# Reading a Minibinder Interface, Mutation by Mutation

The target is a phosphotransferase from Piscirickettsiaceae.

Target sequence: MNDMLFDFDTVHRLIPHSDKMCLWEAVTAFDDDSVQCRTTRHLDPNHPLKRDGRLSKLHLIEFGAQTIAIHGGLKAQAGAENTASPSSKTPRPGYLASVKNITFGDFDPQTTVLTGQATQLMADDASKLYQFELQDQNGQTVCSGRALVIHPED

Starting binder sequence: MKLIIYVAYKDGKPKIFLIFETEEGLRIYIDINIKDEKEFEELINDIKNSDFDYEFASDSDFKLLQ

Predicted starting complex, target first:
């Protein structure tokens, strides 16, 4: 059964990082308020975030940030392709201003899969508030947090 | 990238505040809830063993960074 909505080539184009720093390999669900992502890339022994063969749980914050960036990128792409209700403004770039209330669960860096979700809780012209959550292969939460994305004026 | 670390206790539990300052001068404010002393030590050791250019802040430094 294929659960992939968007593959790595698509995810990579949405993230302003090199191929090596694109943490997620697939989007498995997407709608106006949320996105779900999946990866096994953390298992690569040459992963750029590993030190001495270990992936610190601090880097889960970046996984969360990238789920949010993917949601924003997909919304921008969907808006450009769907003109039934066009926006009055061109989307502005988003900058991560804060990630707060971060809580870690038990994290085994050798988990066979990481999944992540970002849910947009609020949005206005200047900012968006997201909740993110990441799970291991057993669906147990390894990291959660709340992030504020700002869209500064030109 | 510069990392500034401030440690506080709230309701008897440690809390780590991080401020990442990008080369462009943008600041990303991060706070982490810590469940116990073992997790606190683990996270601090991970930062110390990282490639981050870090420093610990005083209360007055923290106010200025907010």
């Amino acid at each position: 059964m294929n659960d992939m909505l968007f593959d790595f080539d698509t995810v990579h184009r949405l993230i302003p990082h090199s191929d090596k720093m694109c943490l997620w390999e697939a989007v498995t669900a997407f709608d106006d308020d949320s996105v779900q992502c999946r990866t096994t890339r953390h298992l690569d022994p040459n992963h750029p975030l590993k030190r001495d063969g270990r992936l610190s749980k601090l880097h889960l914050i970046e996984f969360g940030a990238q789920t949010i960036a993917i949601h924003g990128g997909l919304k921008a792409q969907a808006g450009a392709e769907n003109t039934a209700s066009p926006s009055s403004k061109t989307p502005r770039p988003g900058y991560l201003a804060s990630v707060k209330n971060i809580t870690f669960g038990d994290f085994d860096p050798q988990t066979t899969v990481l999944t992540g979700q970002a849910t947009q809780l609020m949005a206005d012209d200047a900012s968006k508030l997201y909740q993110f959550e990441l799970q291991d292969q057993n669906g147990q939460t390894v990291c959660s947090g709340r992030a504020l994305v700002i869209h500064p004026e030109d | 990238m510069k990392l500034i670390i401030y440690v506080a206790y709230k309701d008897g539990k440690p809390k780590i505040f991080l401020i990442f300052e990008t080369e462009e001068g943008l600041r990303i404010y991060i706070d982490i809830n810590i469940k116990d002393e073992k997790e606190f030590e683990e996270l601090i050791n991970d930062i110390k063993n990282s490639d981050f250019d870090y420093e610990f802040a005083s209360d007055s430094d923290f106010k200025l960074l907010q």

Structures and binding effects here are computed, not measured, so experiments could tell a different story.

## 1. Positions 29, 39 and 47

The first variant combines tyrosine 29 to lysine, glutamate 39 to lysine and isoleucine 47 to valine. In the binder's third strand, Tyr29 pairs through its backbone with target Ala97 and Val99. On the first helix, Glu39 forms a salt bridge with target Lys57, and Ile47 rests against target Leu58.

Modelled in complex with the target, this variant is seemingly a much weaker binder, so the starting protein remains the working design. Lys29 keeps only the Val99 pairing, Lys39 hovers near target Asp106, and Val47 merely grazes Leu58. Putting a positive charge at 39, near Lys57, probably hurts, though the three mutations cannot be separated.

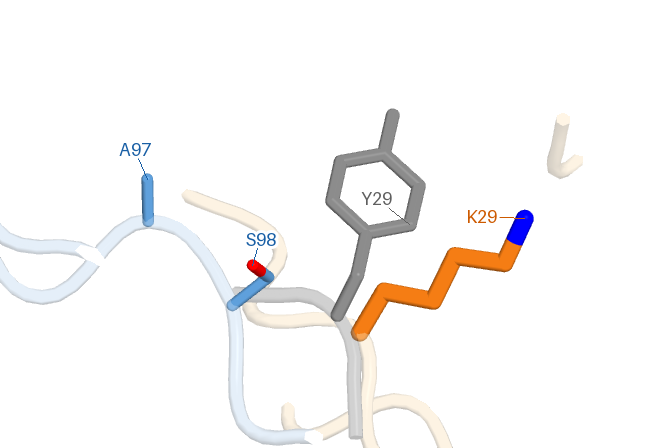
Tyrosine 29 to lysine in the binder, with the old side chain gray, the new one orange, and target Ala97 and Ser98 blue. Dashes in these pictures mark polar contacts in a single prediction; a bond that most other predictions lack is treated as absent in the text.

## 2. Positions 28 and 35

Here isoleucine 28 becomes phenylalanine and lysine 35 becomes phenylalanine. Ile28, on the third strand, sits against target Leu96. Lys35, in the loop before the helix, lies near target Lys57, positive beside positive.

Together, the two mutations are predicted to weaken binding severely, and the working design stands. The model does not settle on a believable complex, so there are no reliable new contacts to explain the drop.

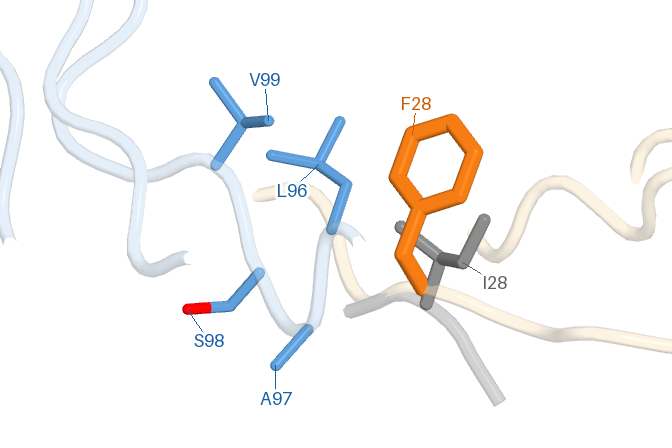
Isoleucine 28 to phenylalanine in the binder, beside target Leu96, Ala97, Ser98 and Val99.

## 3. Positions 26, 28 and 51

This variant carries leucine 26 to serine, isoleucine 28 to tryptophan and aspartate 51 to tryptophan. Leu26 and Ile28 cover target Tyr95 and Leu96 from the third strand, while Asp51, in a loop after the helix, forms a salt bridge with target Arg51.

Compared with the working design, the trio is predicted to reduce affinity for the target, and it is not kept. Trp28 spreads over target Glu62, Ala65 and Leu96, and Trp51 reaches Ser56, Leu58 and His59. Ser26 holds nothing steadily. The added aromatic contact seemingly does not repay the lost Tyr95 contact and salt bridges, including one from binder Glu42 to Lys57.

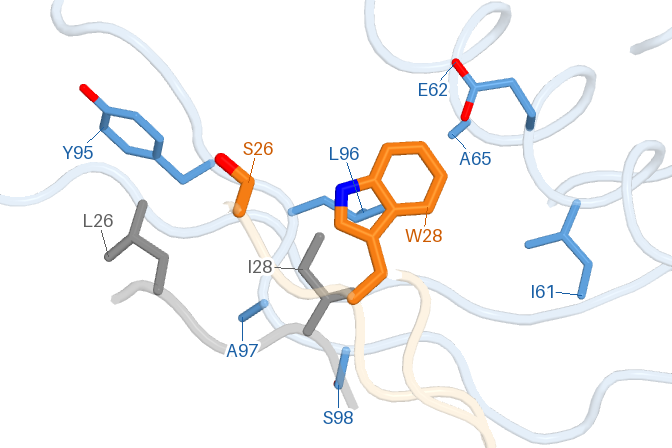
Isoleucine 28 to tryptophan and leucine 26 to serine in the binder, near target residues including Tyr95, Leu96 and Glu62.

## 4. Position 31

A single mutation, aspartate 31 to glutamate, lengthens an acidic side chain on the third strand. Asp31 pairs through its backbone with target Val99 and Ile102, lies against target Lys100, and uses its side chain to hydrogen-bond the backbone of target Asn101.

In our computational screen, this mutation is predicted to strengthen binding, and it enters the working design. Glu31 keeps the strand pairing and trades the Asn101 bond for a salt bridge with Lys100. The longer acid probably meets that positive charge better.

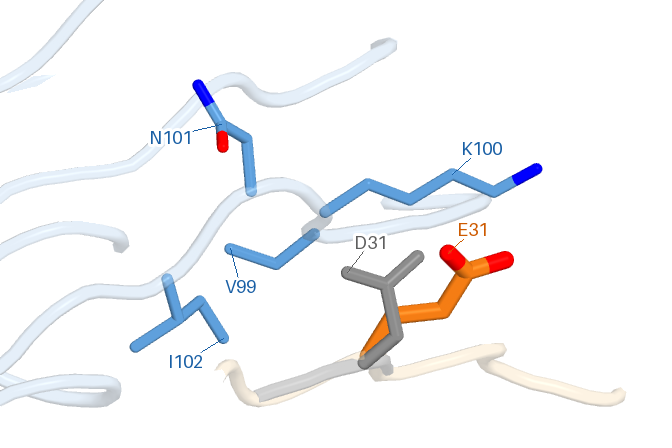
Aspartate 31 to glutamate in the binder, near target Val99, Lys100, Asn101 and Ile102.

## 5. Position 52

Phenylalanine 52 to tyrosine adds a hydroxyl group in the loop after the helix. Phe52 has no steady contact with the target.

Under this mutation, the interface is expected to become neither stronger nor weaker, and the working design is unchanged. Tyr52 does not touch the target steadily either, which fits the flat result.

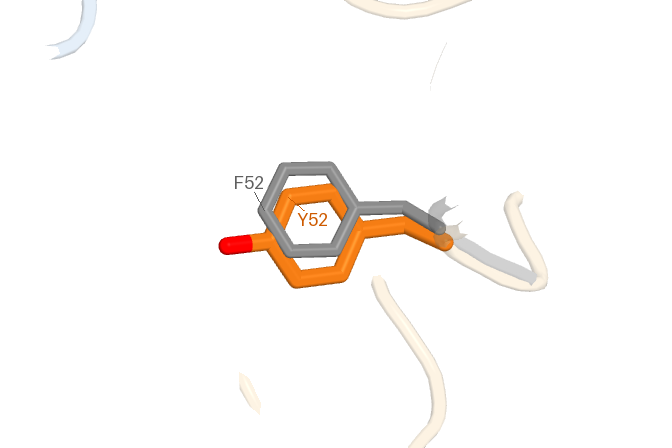
Phenylalanine 52 to tyrosine in the binder, with no target residue close enough to be drawn.

## 6. Positions 4, 6 and 29

Three mutations come together: isoleucine 4 to tyrosine, tyrosine 6 to phenylalanine and tyrosine 29 to phenylalanine. Positions 4 and 6 lie on the first strand, without steady target contact. Tyr29 pairs through its backbone with target Ala97 and Val99 and rests on Ser98.

The binder with all three is a predicted stronger hit than the working design, and it takes over that role. Phe29 keeps every contact Tyr29 had, and positions 4 and 6 still touch nothing steadily. Nearby, Glu31 swaps its salt bridge with Lys100 for a hydrogen bond to the backbone of Asn101. The contacts do not explain the gain.

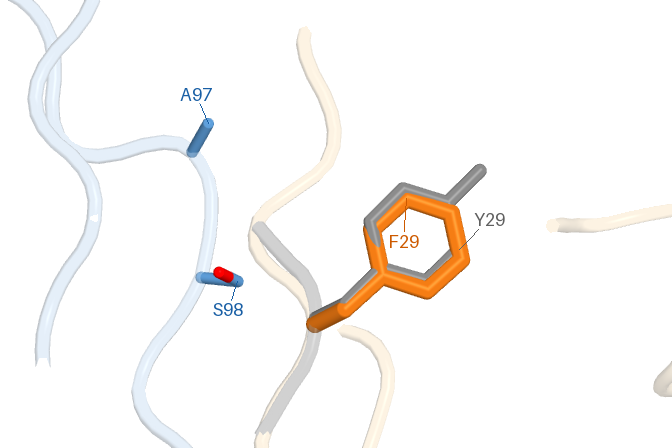
Tyrosine 29 to phenylalanine in the binder, near target Ala97 and Ser98.

## 7. Positions 26, 28 and 31

The next variant has leucine 26 to lysine, isoleucine 28 to leucine and glutamate 31 to methionine. Leu26 covers target Tyr95, Ile28 covers Leu96, and Glu31 lies against Lys100 while bonding to Asn101's backbone.

Modelled in complex with the target, it is seemingly no different as a binder, and the working design stays. Lys26 still rests on Tyr95, and Leu28 extends its contact to target Ala97 and Ser98. Met31 keeps the strand pairing and the Lys100 contact but loses the Asn101 bond. Gains and losses may simply offset one another.

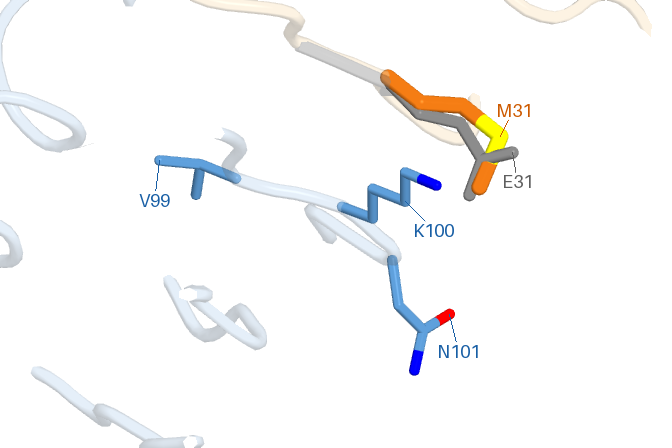
Glutamate 31 to methionine in the binder, near target Val99, Lys100 and Asn101.

## 8. Position 42

Glutamate 42 to glutamine removes a negative charge from the first helix. Glu42 lies against target Lys57 and forms a salt bridge with it.

The mutation is predicted to have no real effect on binding, and the working design is retained. Gln42 still hydrogen-bonds Lys57, so a neutral polar group is probably enough here.

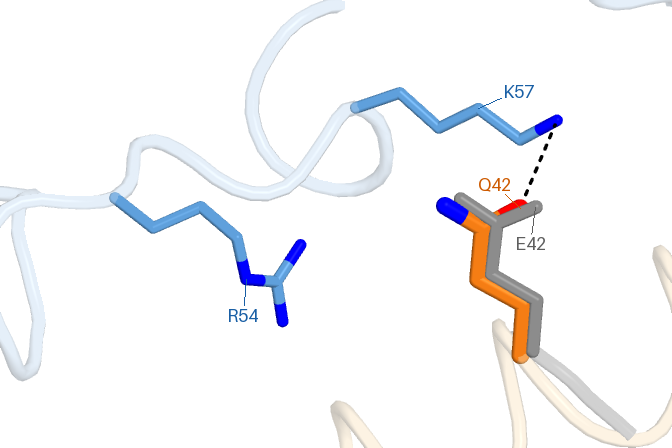
Glutamate 42 to glutamine in the binder, near target Arg54 and Lys57.

## 9. Positions 31 and 42

Now glutamate 31 becomes glutamine and glutamate 42 becomes leucine. Glu31 contacts target Lys100 and Asn101 besides its strand pairing, and Glu42 holds Lys57.

Compared with the working design, the pair is predicted to reduce affinity for the target greatly, and it is dropped. Gln31 keeps its neighbors and even adds a backbone bond with Asn101. Leu42 loses steady contact altogether. Leucine cannot bond to Lys57's charged group, a likely part of the cost, although the pair is not separated.

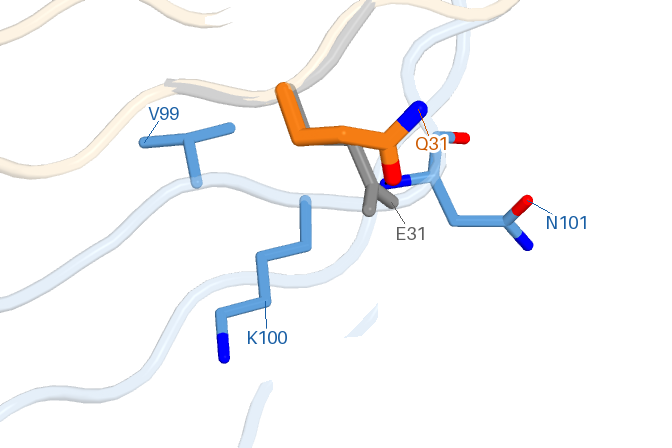
Glutamate 31 to glutamine in the binder, near target Val99, Lys100 and Asn101.

## 10. Positions 30, 32 and 46

This variant brings isoleucine 30 to valine, isoleucine 32 to leucine and aspartate 46 to leucine. Ile30 grazes target Ile61, Val99 and Ile102; Ile32 covers Ile102 and Phe104. On the helix, Asp46 forms a salt bridge with target Arg54 and a hydrogen bond with Ser56.

In our computational screen, the combination is predicted to weaken binding by a wide margin, and the working design holds. Val30 touches much the same residues, Leu32 loses Phe104, and Leu46 turns to Leu58. Losing the acid opposite Arg54 is a plausible cause, but not an isolated one.

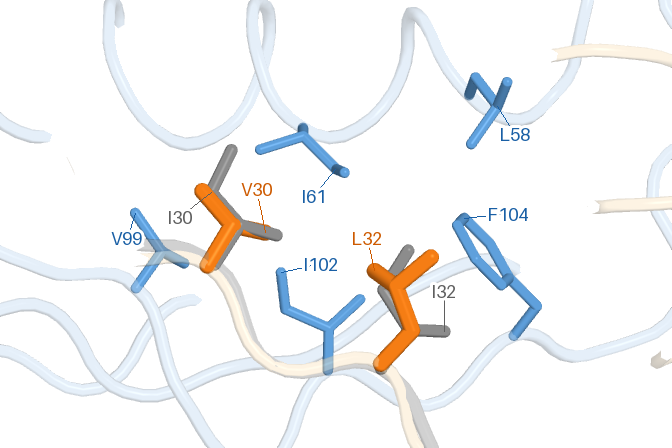
Isoleucine 32 to leucine and isoleucine 30 to valine in the binder, near target Ile61, Ile102 and Phe104.

## 11. Positions 35, 39 and 47

Lysine 35 becomes proline, glutamate 39 becomes leucine and isoleucine 47 becomes valine. Lys35 has no steady contact, Glu39 holds target Lys57, and Ile47 covers Leu58.

Under these mutations, the interface is expected to become neither stronger nor weaker, so the working design carries on. Pro35 touches nothing steadily and Val47 only skims Leu58, but Leu39 lies against both Lys57 and Phe104. That greasy contact may compensate for the missing salt bridge.

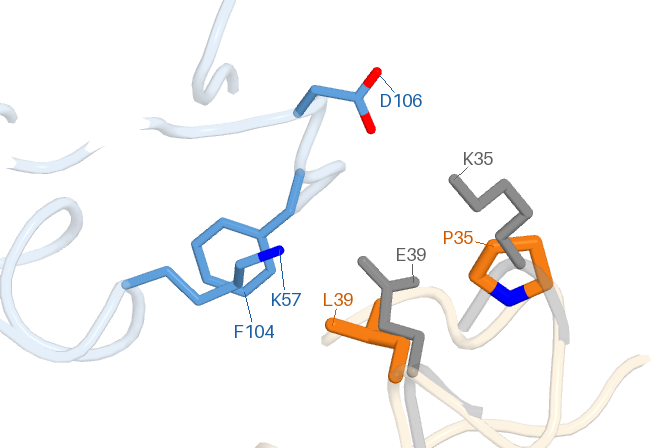
Glutamate 39 to leucine and lysine 35 to proline in the binder, near target Lys57, Phe104 and Asp106.

## 12. Positions 33, 39 and 43

Asparagine 33 to aspartate, glutamate 39 to methionine and leucine 43 to glutamate arrive together. Asn33 hydrogen-bonds target Asn101 and Thr103, Glu39 holds Lys57, and Leu43 sits among Lys57, Leu58 and Phe104.

The binder with this set is a predicted far weaker hit than the working design, which remains in place. Asp33 retains only its backbone pairing with Ile102, and Met39 moves to Phe104. Glu43 gains a salt bridge with Lys57 but gives up Leu58. A charge in that greasy spot probably costs more than it earns, though the other mutations may contribute.

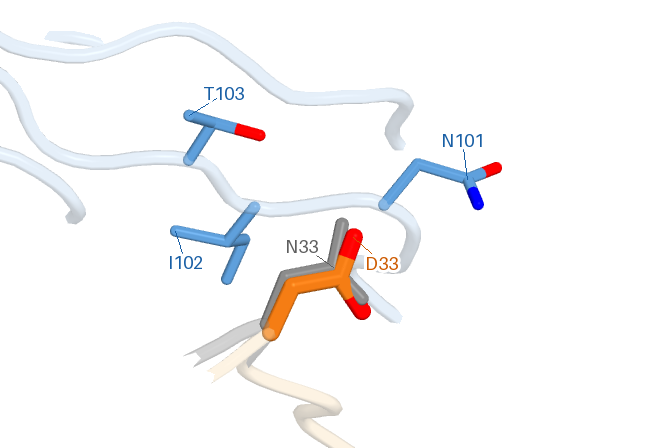
Asparagine 33 to aspartate in the binder, near target Asn101, Ile102 and Thr103.

## 13. Positions 33 and 47

Asparagine 33 to leucine is paired with isoleucine 47 to methionine. Asn33 bonds with target Asn101 and Thr103, and Ile47 covers Leu58.

Modelled in complex with the target, the variant is seemingly a weaker binder, and it is set aside. Leu33 lies against Asn101 and Thr103 without hydrogen-bonding them, and Met47 still covers Leu58. The lost polar bonds may matter, but either mutation could be responsible.

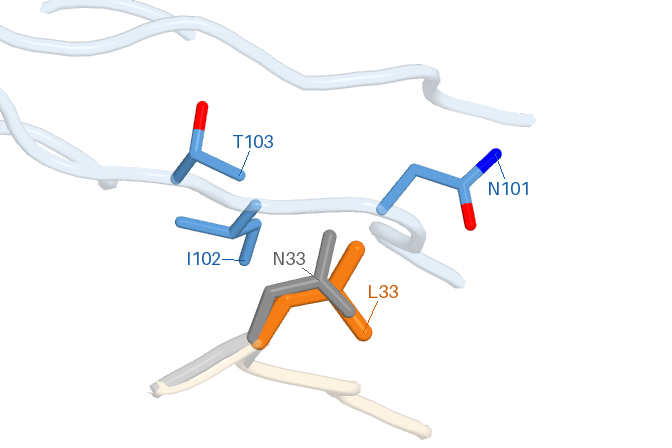
Asparagine 33 to leucine in the binder, near target Asn101, Ile102 and Thr103.

## 14. Positions 33 and 51

Asparagine 33 becomes glutamate and aspartate 51 becomes tyrosine. Asn33 has the same polar partners as before, and Asp51 forms its salt bridge with target Arg51.

The two mutations are predicted to have no clear effect on binding, and the working design stays. Glu33 rests against Asn101, Ile102 and Thr103 without the side-chain bonds, while Tyr51 only brushes Leu58. Neither set of polar bonds therefore looks indispensable, unless one change masks the other.

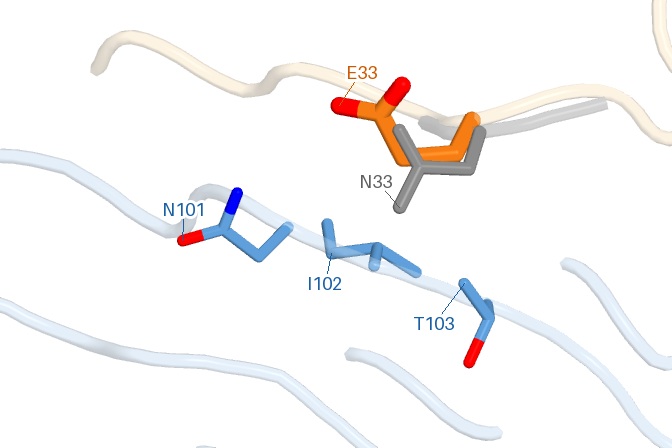
Asparagine 33 to glutamate in the binder, near target Asn101, Ile102 and Thr103.

## 15. Positions 28, 35 and 39

Isoleucine 28 to phenylalanine and lysine 35 to phenylalanine return, now with glutamate 39 to arginine. Ile28 covers target Leu96, Lys35 lacks steady contact, and Glu39 holds Lys57.

Compared with the working design, the trio is predicted to reduce affinity for the target sharply, and it is rejected. Phe28 spreads from Leu96 to Val99 and Phe35 reaches Thr103. Arg39 pairs with Asp106 but sits near Lys57, where repulsion is a likely penalty. Phe29 also loses its pairing with Ala97.

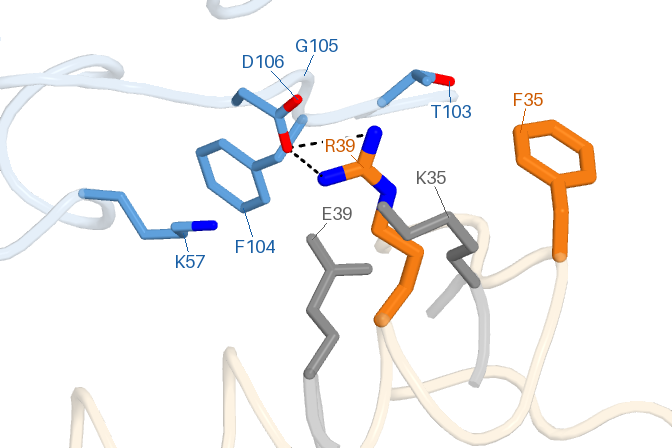
Glutamate 39 to arginine and lysine 35 to phenylalanine in the binder, near target Lys57, Thr103 and Asp106.

## 16. Positions 27 and 47

Arginine 27 to histidine joins isoleucine 47 to methionine. Arg27, on the third strand, lightly touches target Leu96 and Ala97, and Ile47 covers Leu58.

In our computational screen, the pair is predicted to weaken binding, and the working design is kept. His27 and Met47 touch the same residues as their predecessors, so the contacts leave the loss unexplained.

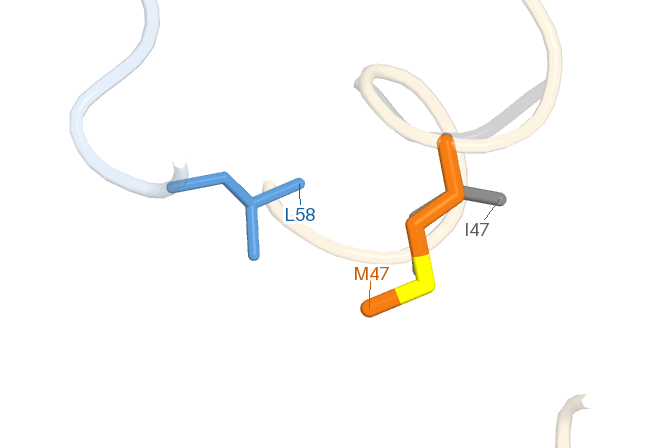
Isoleucine 47 to methionine in the binder, near target Leu58.

## 17. Positions 14 and 28

Proline 14 to leucine is combined with isoleucine 28 to leucine. Pro14, on the second strand, has no steady target contact; Ile28 covers Leu96.

Under these mutations, the interface is expected to become stronger, and both enter the working design. Leu14 still touches nothing steadily, while Leu28 covers Ala97 and Ser98 as well as Leu96. The wider greasy contact may help, but position 14 could also contribute.

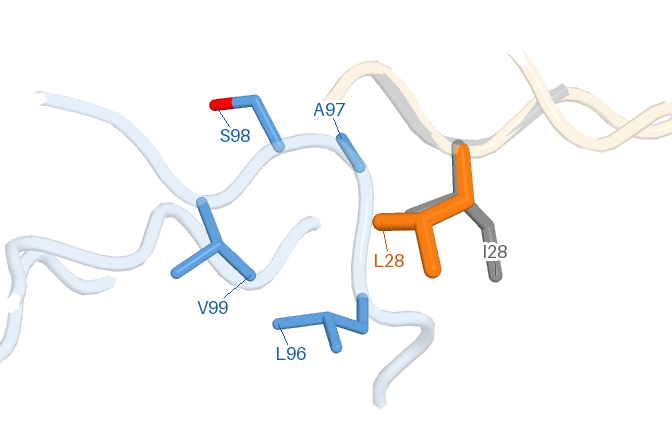
Isoleucine 28 to leucine in the binder, near target Leu96, Ala97, Ser98 and Val99.

## 18. Positions 30 and 39

Isoleucine 30 becomes threonine and glutamate 39 becomes lysine. Ile30 covers target Ile61, and Glu39 holds Lys57.

The binder with both is a predicted weaker hit than the working design, which is left alone. Thr30 shifts to Ile102, and Lys39 pairs with Asp106. Lost greasy contact with Ile61 and a positive charge near Lys57 are both plausible causes.

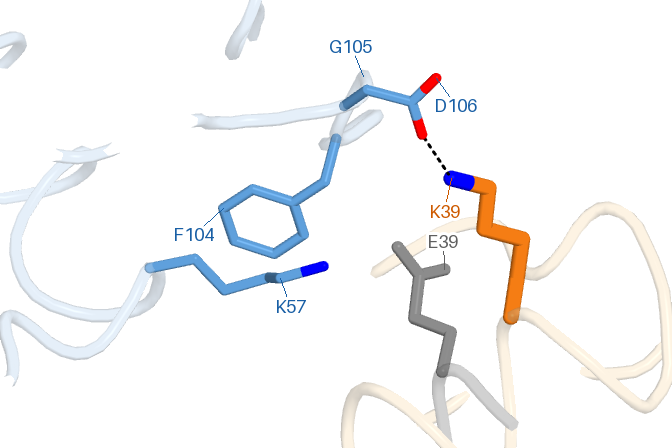
Glutamate 39 to lysine in the binder, near target Lys57, Phe104, Gly105 and Asp106.

## 19. Position 55

Glutamate 55 to threonine swaps a charged residue for a small polar one on the fourth strand, where Glu55 has no steady target contact.

Modelled in complex with the target, the variant is seemingly no different as a binder, and the working design does not change. Thr55 makes no steady contact either, in keeping with that result.

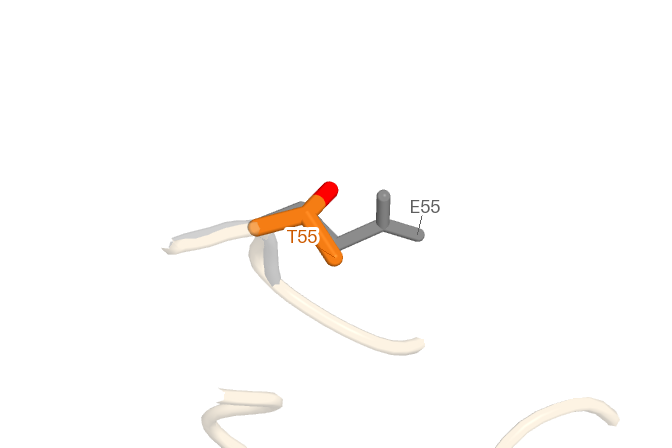
Glutamate 55 to threonine in the binder, with no target residue close enough to be drawn.

## The final design

The best design is the one reached with leucine 14 and leucine 28. It also carries tyrosine 4, phenylalanine 6, phenylalanine 29 and glutamate 31, and is predicted to bind far better than the start.

Final binder sequence: MKLYIFVAYKDGKLKIFLIFETEEGLRLFIEINIKDEKEFEELINDIKNSDFDYEFASDSDFKLLQ

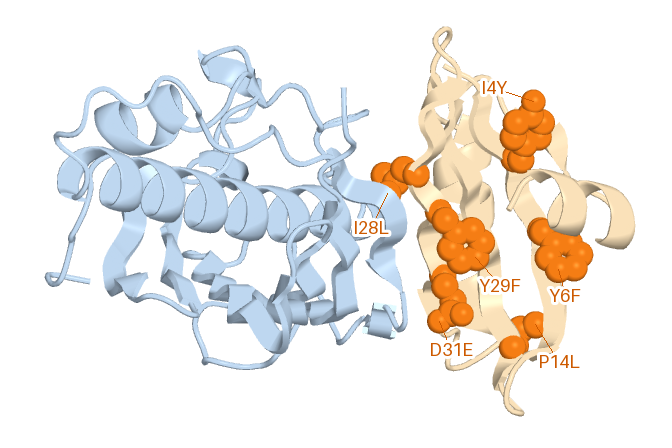
The whole final complex, with the target pale blue, the binder pale orange, and the side chains that differ from the start shown as orange spheres.

## What this target wants from a binder

The predictions favor a binder strand, positions 28 to 33, paired with the target strand around Ala97 to Ile102. Position 28 suits a greasy side chain, with leucine in the final design; both variants with phenylalanine there fall far, though always in company. Isoleucines at 30 and 32 cover target Ile61, Ile102 and Phe104. Glutamate is the favored choice at 31, the clearest single gain. Asparagine serves well at 33, though glutamate is tolerated in one combination.

The helix needs acids facing the target's positive patch: glutamate at 39 and 42 for Lys57, and aspartate at 46 for Arg54. Glutamine also works at 42, and leucine at 39 is tolerated in one combination. Leucine 43 and isoleucine 47 supply the greasy contacts near Leu58.

The strongest warning concerns lysine or arginine at 39: all three variants carrying one are predicted to bind worse, even when the new residue finds Asp106. Leucine at 42 or 46, glutamate at 43 and methionine at 47 also look unwise, though each was tried only alongside other mutations. Away from the interface, the single changes at 52 and 55 make no predicted difference, yet the unexplained gain with positions 4, 6 and 29 shows that contacts do not tell the whole story.